Nanobody design against a Daejeonella putative zinc ribbon domain-containing protein

An asparagine stood out at this site, a polar residue flanked by methionine and leucine in a short loop between two helices. The target was a putative zinc ribbon domain-containing protein from Daejeonella, possibly just one domain of it, and the binder was a nanobody. All structures and binding outcomes here were computed predictions, presumably reasonable guesses but not measured results.

Target sequence: MENKNLCQSCSMPIEIDHVKGSEIDGSKSSEYCMYCYENGAFKEPGMSLGQMISVVETQMEKMNLPLKLIEASINKIPKLSRWKI

Starting nanobody: QVQLQESGGGLVQAGGSLRLSCAASGQTFDIDYHGWFRQAPGKEREFVALIATESGIPYYADSVQGRFTISRDNAETTVYLQMNSLKPEDTAVYYCAADNEDDPRRPDDFDYWGQGTQVTVSS

Folding the sequences together gives this model.
Amino acid sequence: MENKNLCQSCSMPIEIDHVKGSEIDGSKSSEYCMYCYENGAFKEPGMSLGQMISVVETQMEKMNLPLKLIEASINKIPKLSRWKI
Amino acid sequence: QVQLQESGGGLVQAGGSLRLSCAASGQTFDIDYHGWFRQAPGKEREFVALIATESGIPYYADSVQGRFTISRDNAETTVYLQMNSLKPEDTAVYYCAADNEDDPRRPDDFDYWGQGTQVTVSS
Repeated sequence: MENKNLCQSCSMPIEIDHVKGSEIDGSKSSEYCMYCYENGAFKEPGMSLGQMISVVETQMEKMNLPLKLIEASINKIPKLSRWKI
Repeated sequence: QVQLQESGGGLVQAGGSLRLSCAASGQTFDIDYHGWFRQAPGKEREFVALIATESGIPYYADSVQGRFTISRDNAETTVYLQMNSLKPEDTAVYYCAADNEDDPRRPDDFDYWGQGTQVTVSS
């Protein structure tokens, strides 16, 4: 059900290597994008789920992306690995 | 001043494949997204896929994820939609669209549209 080609923090597609985050050894993350994850750690480790949803929605709106895509993307965020309890 | 021309539509059996093309001409340097929408009779137009021109990142509607692939040619003047594992529910007029993110926000109303190409998937 969940798309393994999505950042497990913000739902951004990470199919393309250059948008993948980095591990501490410099290798590409298979789970997180470069905007969320760098050097083996989240760039914003204290960010709440609600803050992440708000940031993603705002950024996608600024990019003028389709509303249905924005809705689908932010609805996935609570189910992503980073945010599951 | 961008013109979009779709091609590649037609009739196909369920489970089959089609490849749609969209040729762009004119003042294309300002285009930030190319994409595809579709509209079935009696339904609202819905988003299918788009590709960001700078990053190359593709985005898909949930209903087509894993079955459809959006891409651009090397000259970046033609956008393709490869449609695999087609279902009767995919039957619609498919529209190519292009958008400049600098324009005033108009949700789901891209700046430029093609005339549409019919895709019919028989069961």

Numbering ran sequentially along each chain, without an antibody scheme. The nanobody initially covered target M63, N64, L65, P66, L67 and L69, with CDR2 reaching across to P13, H18 and V19. Each candidate was made from and compared with the template, the best design up to that point. All mutations were in the nanobody.

Candidate 1 combined L50M and Y59F in CDR2 with R105G in CDR3. L50 had rested on target L65 and P66, Y59 had lain against P13 and L69, and R105 had grazed N64. The variant's engagement with the target likely faded. The model could not place it reliably, so the loss could not be traced to any one mutation, even though both CDR2 replacements were hydrophobic.

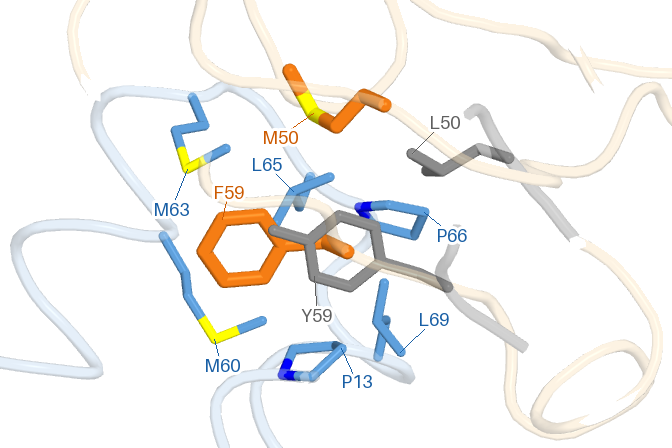
Y59F and L50M near target P13, L65, P66 and L69, with old side chains gray, new ones orange and target residues blue. Here and below, any dashes link polar atoms that lie close in one sampled model; the text goes by what most predictions agree on, which may be fewer bonds.

Candidate 2 carried G56E and Y59L in CDR2 and P107R in CDR3. G56 had brushed target I16, Y59 had covered P13 and L69, and P107 had leaned on L67. Binding dropped sharply, per the model, and no dependable pose emerged. Placing charges beside hydrophobic residues may have hurt, as may losing the aromatic ring.

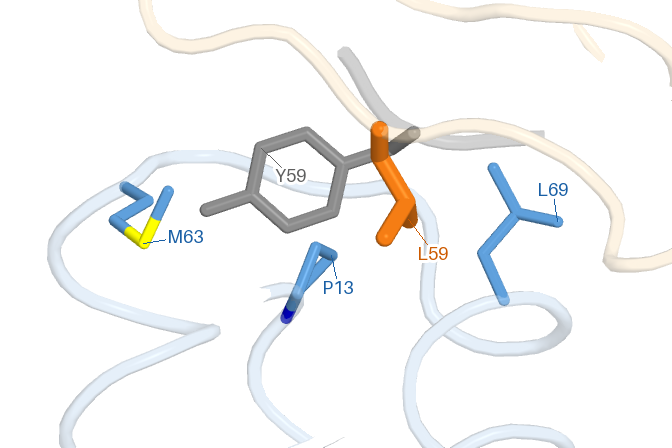
Y59L beside target P13, M63 and L69.

Candidate 3 introduced Y33W in CDR1 with D99R and F110Y in CDR3. Y33 had packed against target M63 and L65 and hydrogen-bonded to the M63 backbone, D99 had hydrogen-bonded to N64, and F110 had touched P66. Predicted binding was higher, and this became the template. W33 bonded to the N64 backbone and covered L65 and P66, R99 lay against N64, and Y110 had no consistent contact. Nanobody D32 gained a hydrogen bond to N64, and E44 a salt bridge to target K68, while a bond to H18 and some packing on P66 disappeared. A closer fit around N64 may have helped, though no mutation could be credited individually.

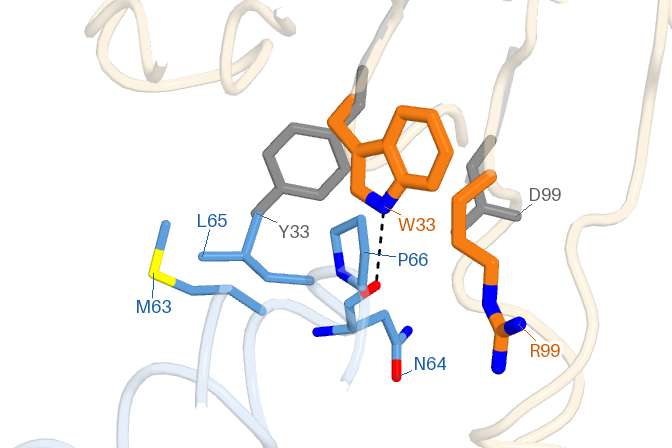
Y33W and D99R along target M63, N64, L65 and P66.

Candidate 4 brought together L50R, P58N, N100S and Y110I. In CDR2, L50 had contacted target L65, P66 and L69, and P58 had met I16; in CDR3, N100 had skimmed N64 and Y110 had lacked a regular partner. Predicted affinity worsened greatly, with no trustworthy pose. A charged arginine in the hydrophobic patch was a plausible cause, but was not tested alone.

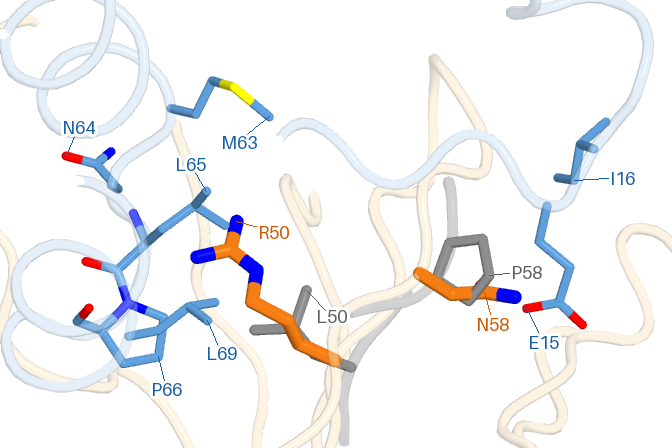
L50R and P58N near target I16, L65, P66 and L69, with the variant laid onto the earlier design's pose.

Candidate 5 joined the reversion W33Y to G56E, I57F and Y59V in CDR2. W33 had held the target's N64 backbone, L65 and P66, while G56 had grazed I16. I57 had nestled against M12, P13 and V19, and Y59 had spanned P13, L65 and L69. Engagement likely fell a long way, and the pose was uncertain. Enlarging one packing residue while shrinking another may have spoiled the fit over P13.

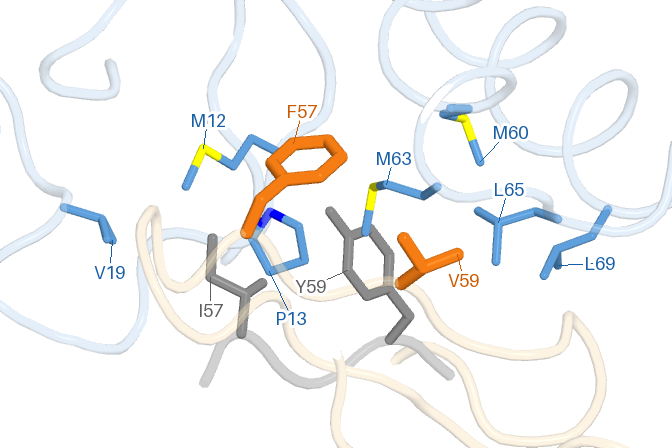
Y59V and I57F among target M12, P13, V19, L65 and L69.

Candidate 6 made P58L in CDR2 and R99S and Y110V in CDR3. P58 had sat against target I16 and R99 against N64, while Y110 had made no lasting contact. Binding dropped steeply, per the model, which found no convincing placement. Serine may have been too short to replace arginine at N64, though the other mutations could also have contributed.

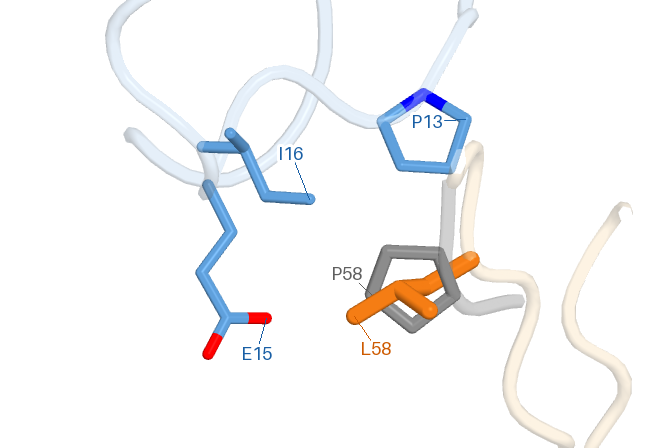
P58L near target P13, E15 and I16, with the variant laid onto the earlier design's pose.

Candidate 7 changed only CDR3's R99, which had packed against target N64, through R99L. Computed binding was much lower, and the pose became unreliable. This isolated position 99 as important. Leucine lacked arginine's reach and charged tip, which presumably suited the polar surroundings of N64.

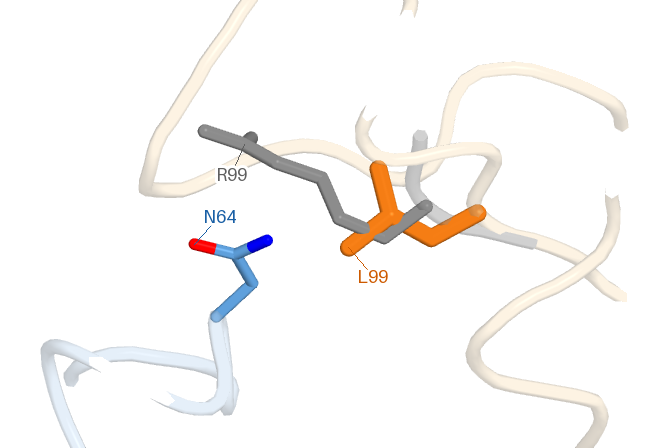
R99L next to target N64.

Candidate 8 comprised D32E, G56R, N100D and Y110F. D32 in CDR1 had touched and hydrogen-bonded to target N64. G56 and N100 had only brushed I16 and N64, respectively, and Y110 had no settled partner. Predicted affinity worsened markedly. Without a credible pose, it was unclear whether the acidic groups near N64, the bulk at position 56 or the lost hydroxyl mattered most.

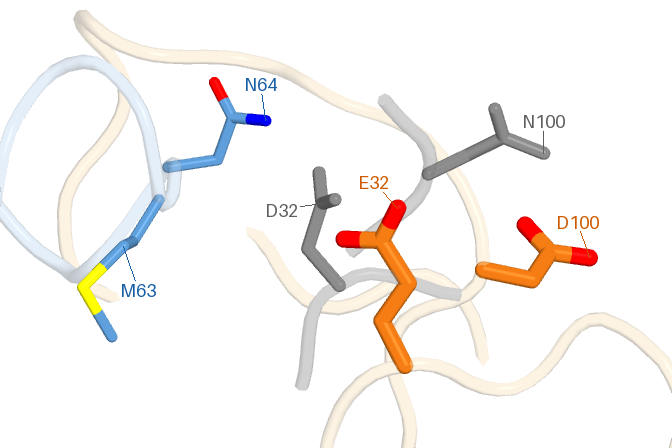
D32E and N100D near target M63 and N64.

Candidate 9 tested F29S, at a CDR1 position that had made no consistent target contact. Engagement likely remained steady, and the template was kept. S29 also stayed clear of the target, which probably explained why removing the ring mattered so little.

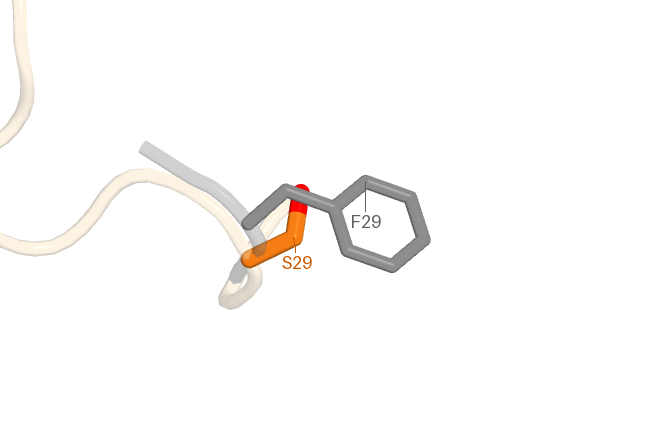
F29S, with no target residue close enough to be drawn.

Candidate 10 applied D32Q alone to the CDR1 aspartate that had touched and hydrogen-bonded to target N64. Binding rose substantially, per the model, and this became the template. Q32 kept both interactions, added packing against M63 and bonded to the K62 backbone, while framework F47 regained P66. The longer, neutral amide could donate a hydrogen bond to a backbone carbonyl, which aspartate normally cannot, and so probably suited the end of this helix.

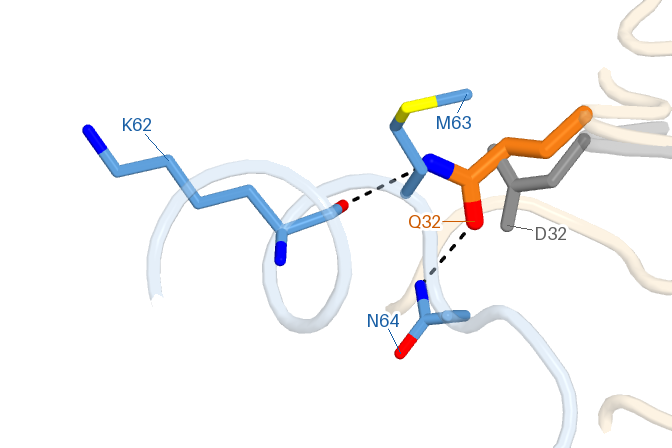
D32Q beside target K62, M63 and N64.

Candidate 11 grouped S55I and Y59I in CDR2 with D102N in CDR3. S55 and D102 had made glancing contact with target H18 and N64, respectively, while Y59 had bridged P13, M63, L65 and L69. Predicted binding was far lower, with no reliable pose. Isoleucine may have been too small to cover the tyrosine's patch, though the mutation was not isolated.

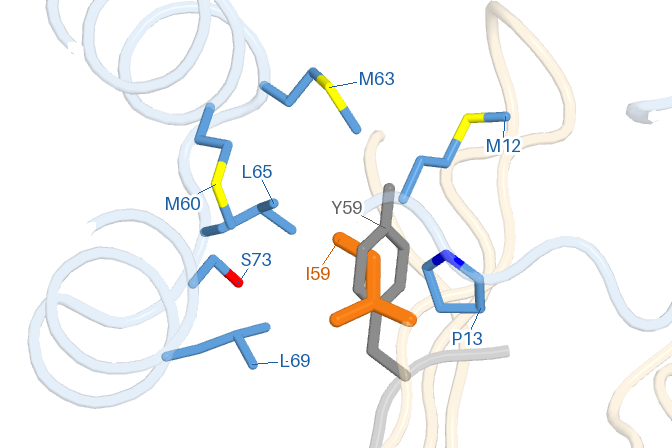
Y59I facing target P13, M63, L65 and L69.

Candidate 12 combined D30S, A52I, P58A and D103S. In CDR2, A52 had scarcely reached target M63 and P58 had rested on I16; neither aspartate had a stable contact. Predicted affinity improved, and all four mutations entered the template. I52 packed against M63, A58 only grazed P13, and both serines stayed off the target. W33 now bonded to the M63 backbone, and R105 lay against target E61 and bonded to its backbone, while Q32 lost its hold on K62 and N64. Filling the space beside M63 may have helped, as may shedding two negative charges.

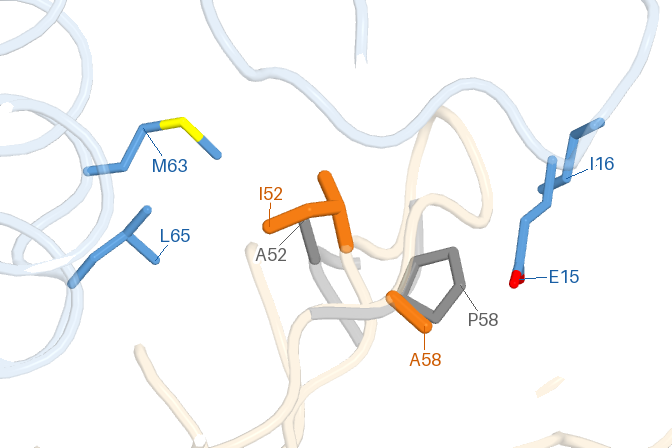
P58A and A52I near target I16, M63 and L65.

Candidate 13 carried W33F, R99L and D109F. W33 had bonded to the target's M63 backbone and packed against L65, R99 had touched N64, and the backbone of D109 in CDR3 had bonded to N64. Engagement likely weakened greatly. F33 kept L65 but had no ring NH to donate a hydrogen bond, L99 still touched N64, and F109 lost steady contact. Q32 and P104 gained hydrogen bonds, while D108 and Y110 lost packing. The lost polar groups probably mattered, consistent with R99L alone.

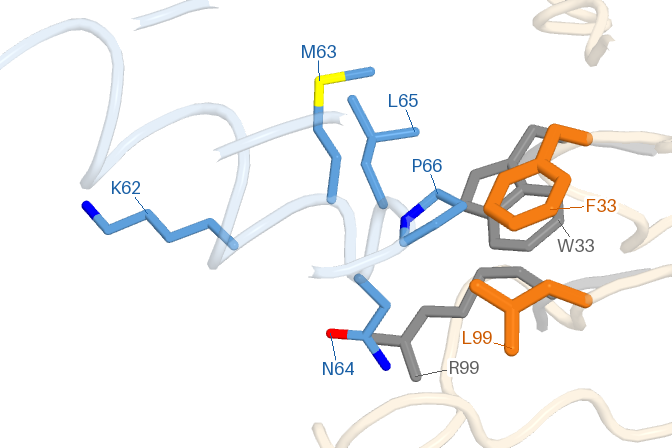
W33F and R99L along target M63, N64 and L65.

Candidate 14 made the single mutation R106Q in CDR3, where the R106 backbone had hydrogen-bonded to target N64. Binding dropped, per the model. Q106 only skimmed N64, and Y110 lost its packing there. Since glutamine offered the same backbone groups, the arginine side chain may have been holding the loop in position.

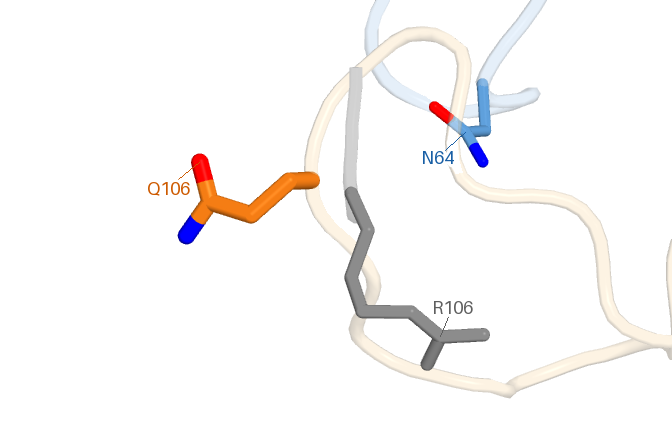
R106Q near target N64.

Candidate 15 paired Q32Y and W33R in CDR1 with P104T and R106S in CDR3. Q32 had lain against target M63, W33 had held L65 and the M63 backbone, R106 had bonded to N64, and P104 had no regular contact. Computed binding was much lower. R33 bonded to the M63 and N64 backbones but gave up L65, Y32 and T104 had no steady partner, and S106 barely reached N64. F37 lost P66 and R105 lost E61. The added hydrogen bond and new packing by Y59 and P107 apparently could not offset these losses.

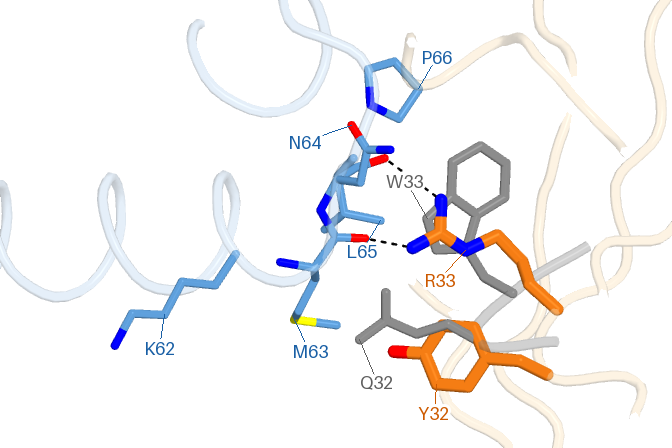
W33R and Q32Y beside target M63, N64 and L65.

Candidate 16 tested R106N, again at the CDR3 residue whose backbone had bonded to target N64. Predicted affinity worsened. N106 made no lasting contact, R105 let go of E61 and P107 left L67, although Q32 and W33 gained hydrogen bonds to N64. As with glutamine, a shorter, neutral side chain seemed to support CDR3 less well.

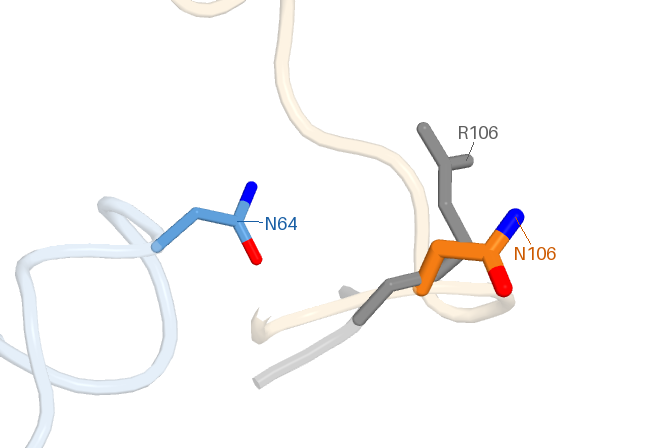
R106N near target N64.

Candidate 17 introduced P107M at the CDR3 proline that had leaned on target L67. Engagement likely faded. M107 found no steady partner, R105 lost E61, and R106 lost its backbone bond to N64. Proline's rigid ring had probably shaped the loop for its neighbours in a way flexible methionine could not.

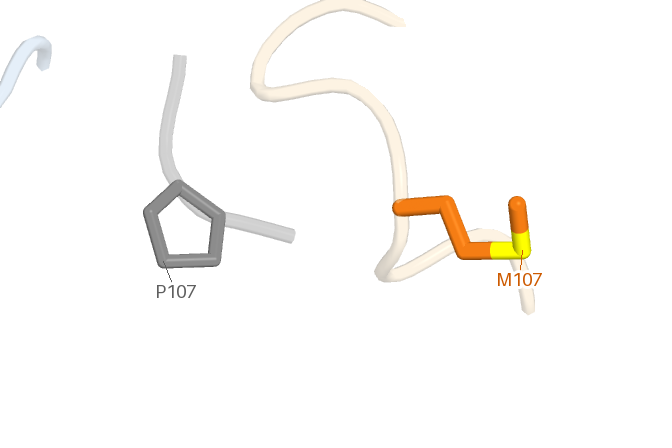
P107M, with the old binder laid onto the new pose and no target residue close enough to be drawn.

The best design overall was candidate 12, carrying D30S, D32Q, Y33W, A52I, P58A, D99R, D103S and F110Y. Its interface was modelled with confidence, and its predicted binding was far better than that of the starting nanobody.

Final nanobody: QVQLQESGGGLVQAGGSLRLSCAASGQTFSIQWHGWFRQAPGKEREFVALIITESGIAYYADSVQGRFTISRDNAETTVYLQMNSLKPEDTAVYYCAARNEDSPRRPDDYDYWGQGTQVTVSS

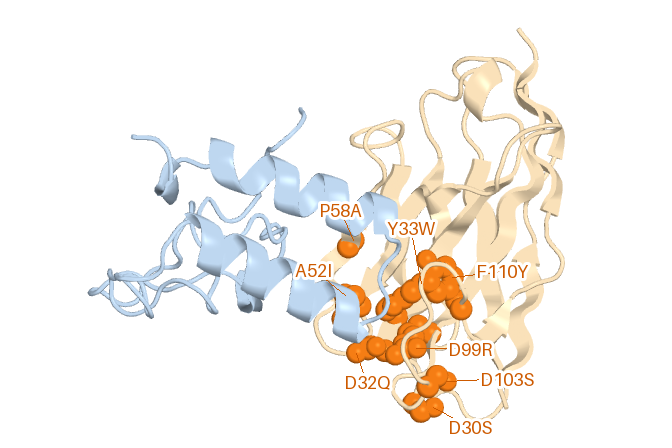
The whole final complex, with the target pale blue, the nanobody pale orange and side chains that differ from the start shown as orange spheres.

The predictions favored hydrophobic cover for target M63, L65, P66 and L69, supplied by nanobody W33, F37, F47, L50 and I52, with I57 and Y59 extending it over P13. Beside M63 they favored a neutral glutamine at 32 and, less certainly, a large aromatic hydrogen-bond donor at 33. Around N64 they favored arginine at 99 and a CDR3 shaped by R106 and P107, which brought backbone hydrogen bonds to N64, R105 to E61 and D108 to L67. At the edges, S55 bonded to target H18 and D62 formed a salt bridge with K76.

The clearest changes to avoid were leucine at 99, shorter amides at 106 and methionine at 107. Replacing L50, G56 or Y59 also accompanied weaker predicted binding, though always alongside other mutations. Position 29, away from the interface, tolerated serine.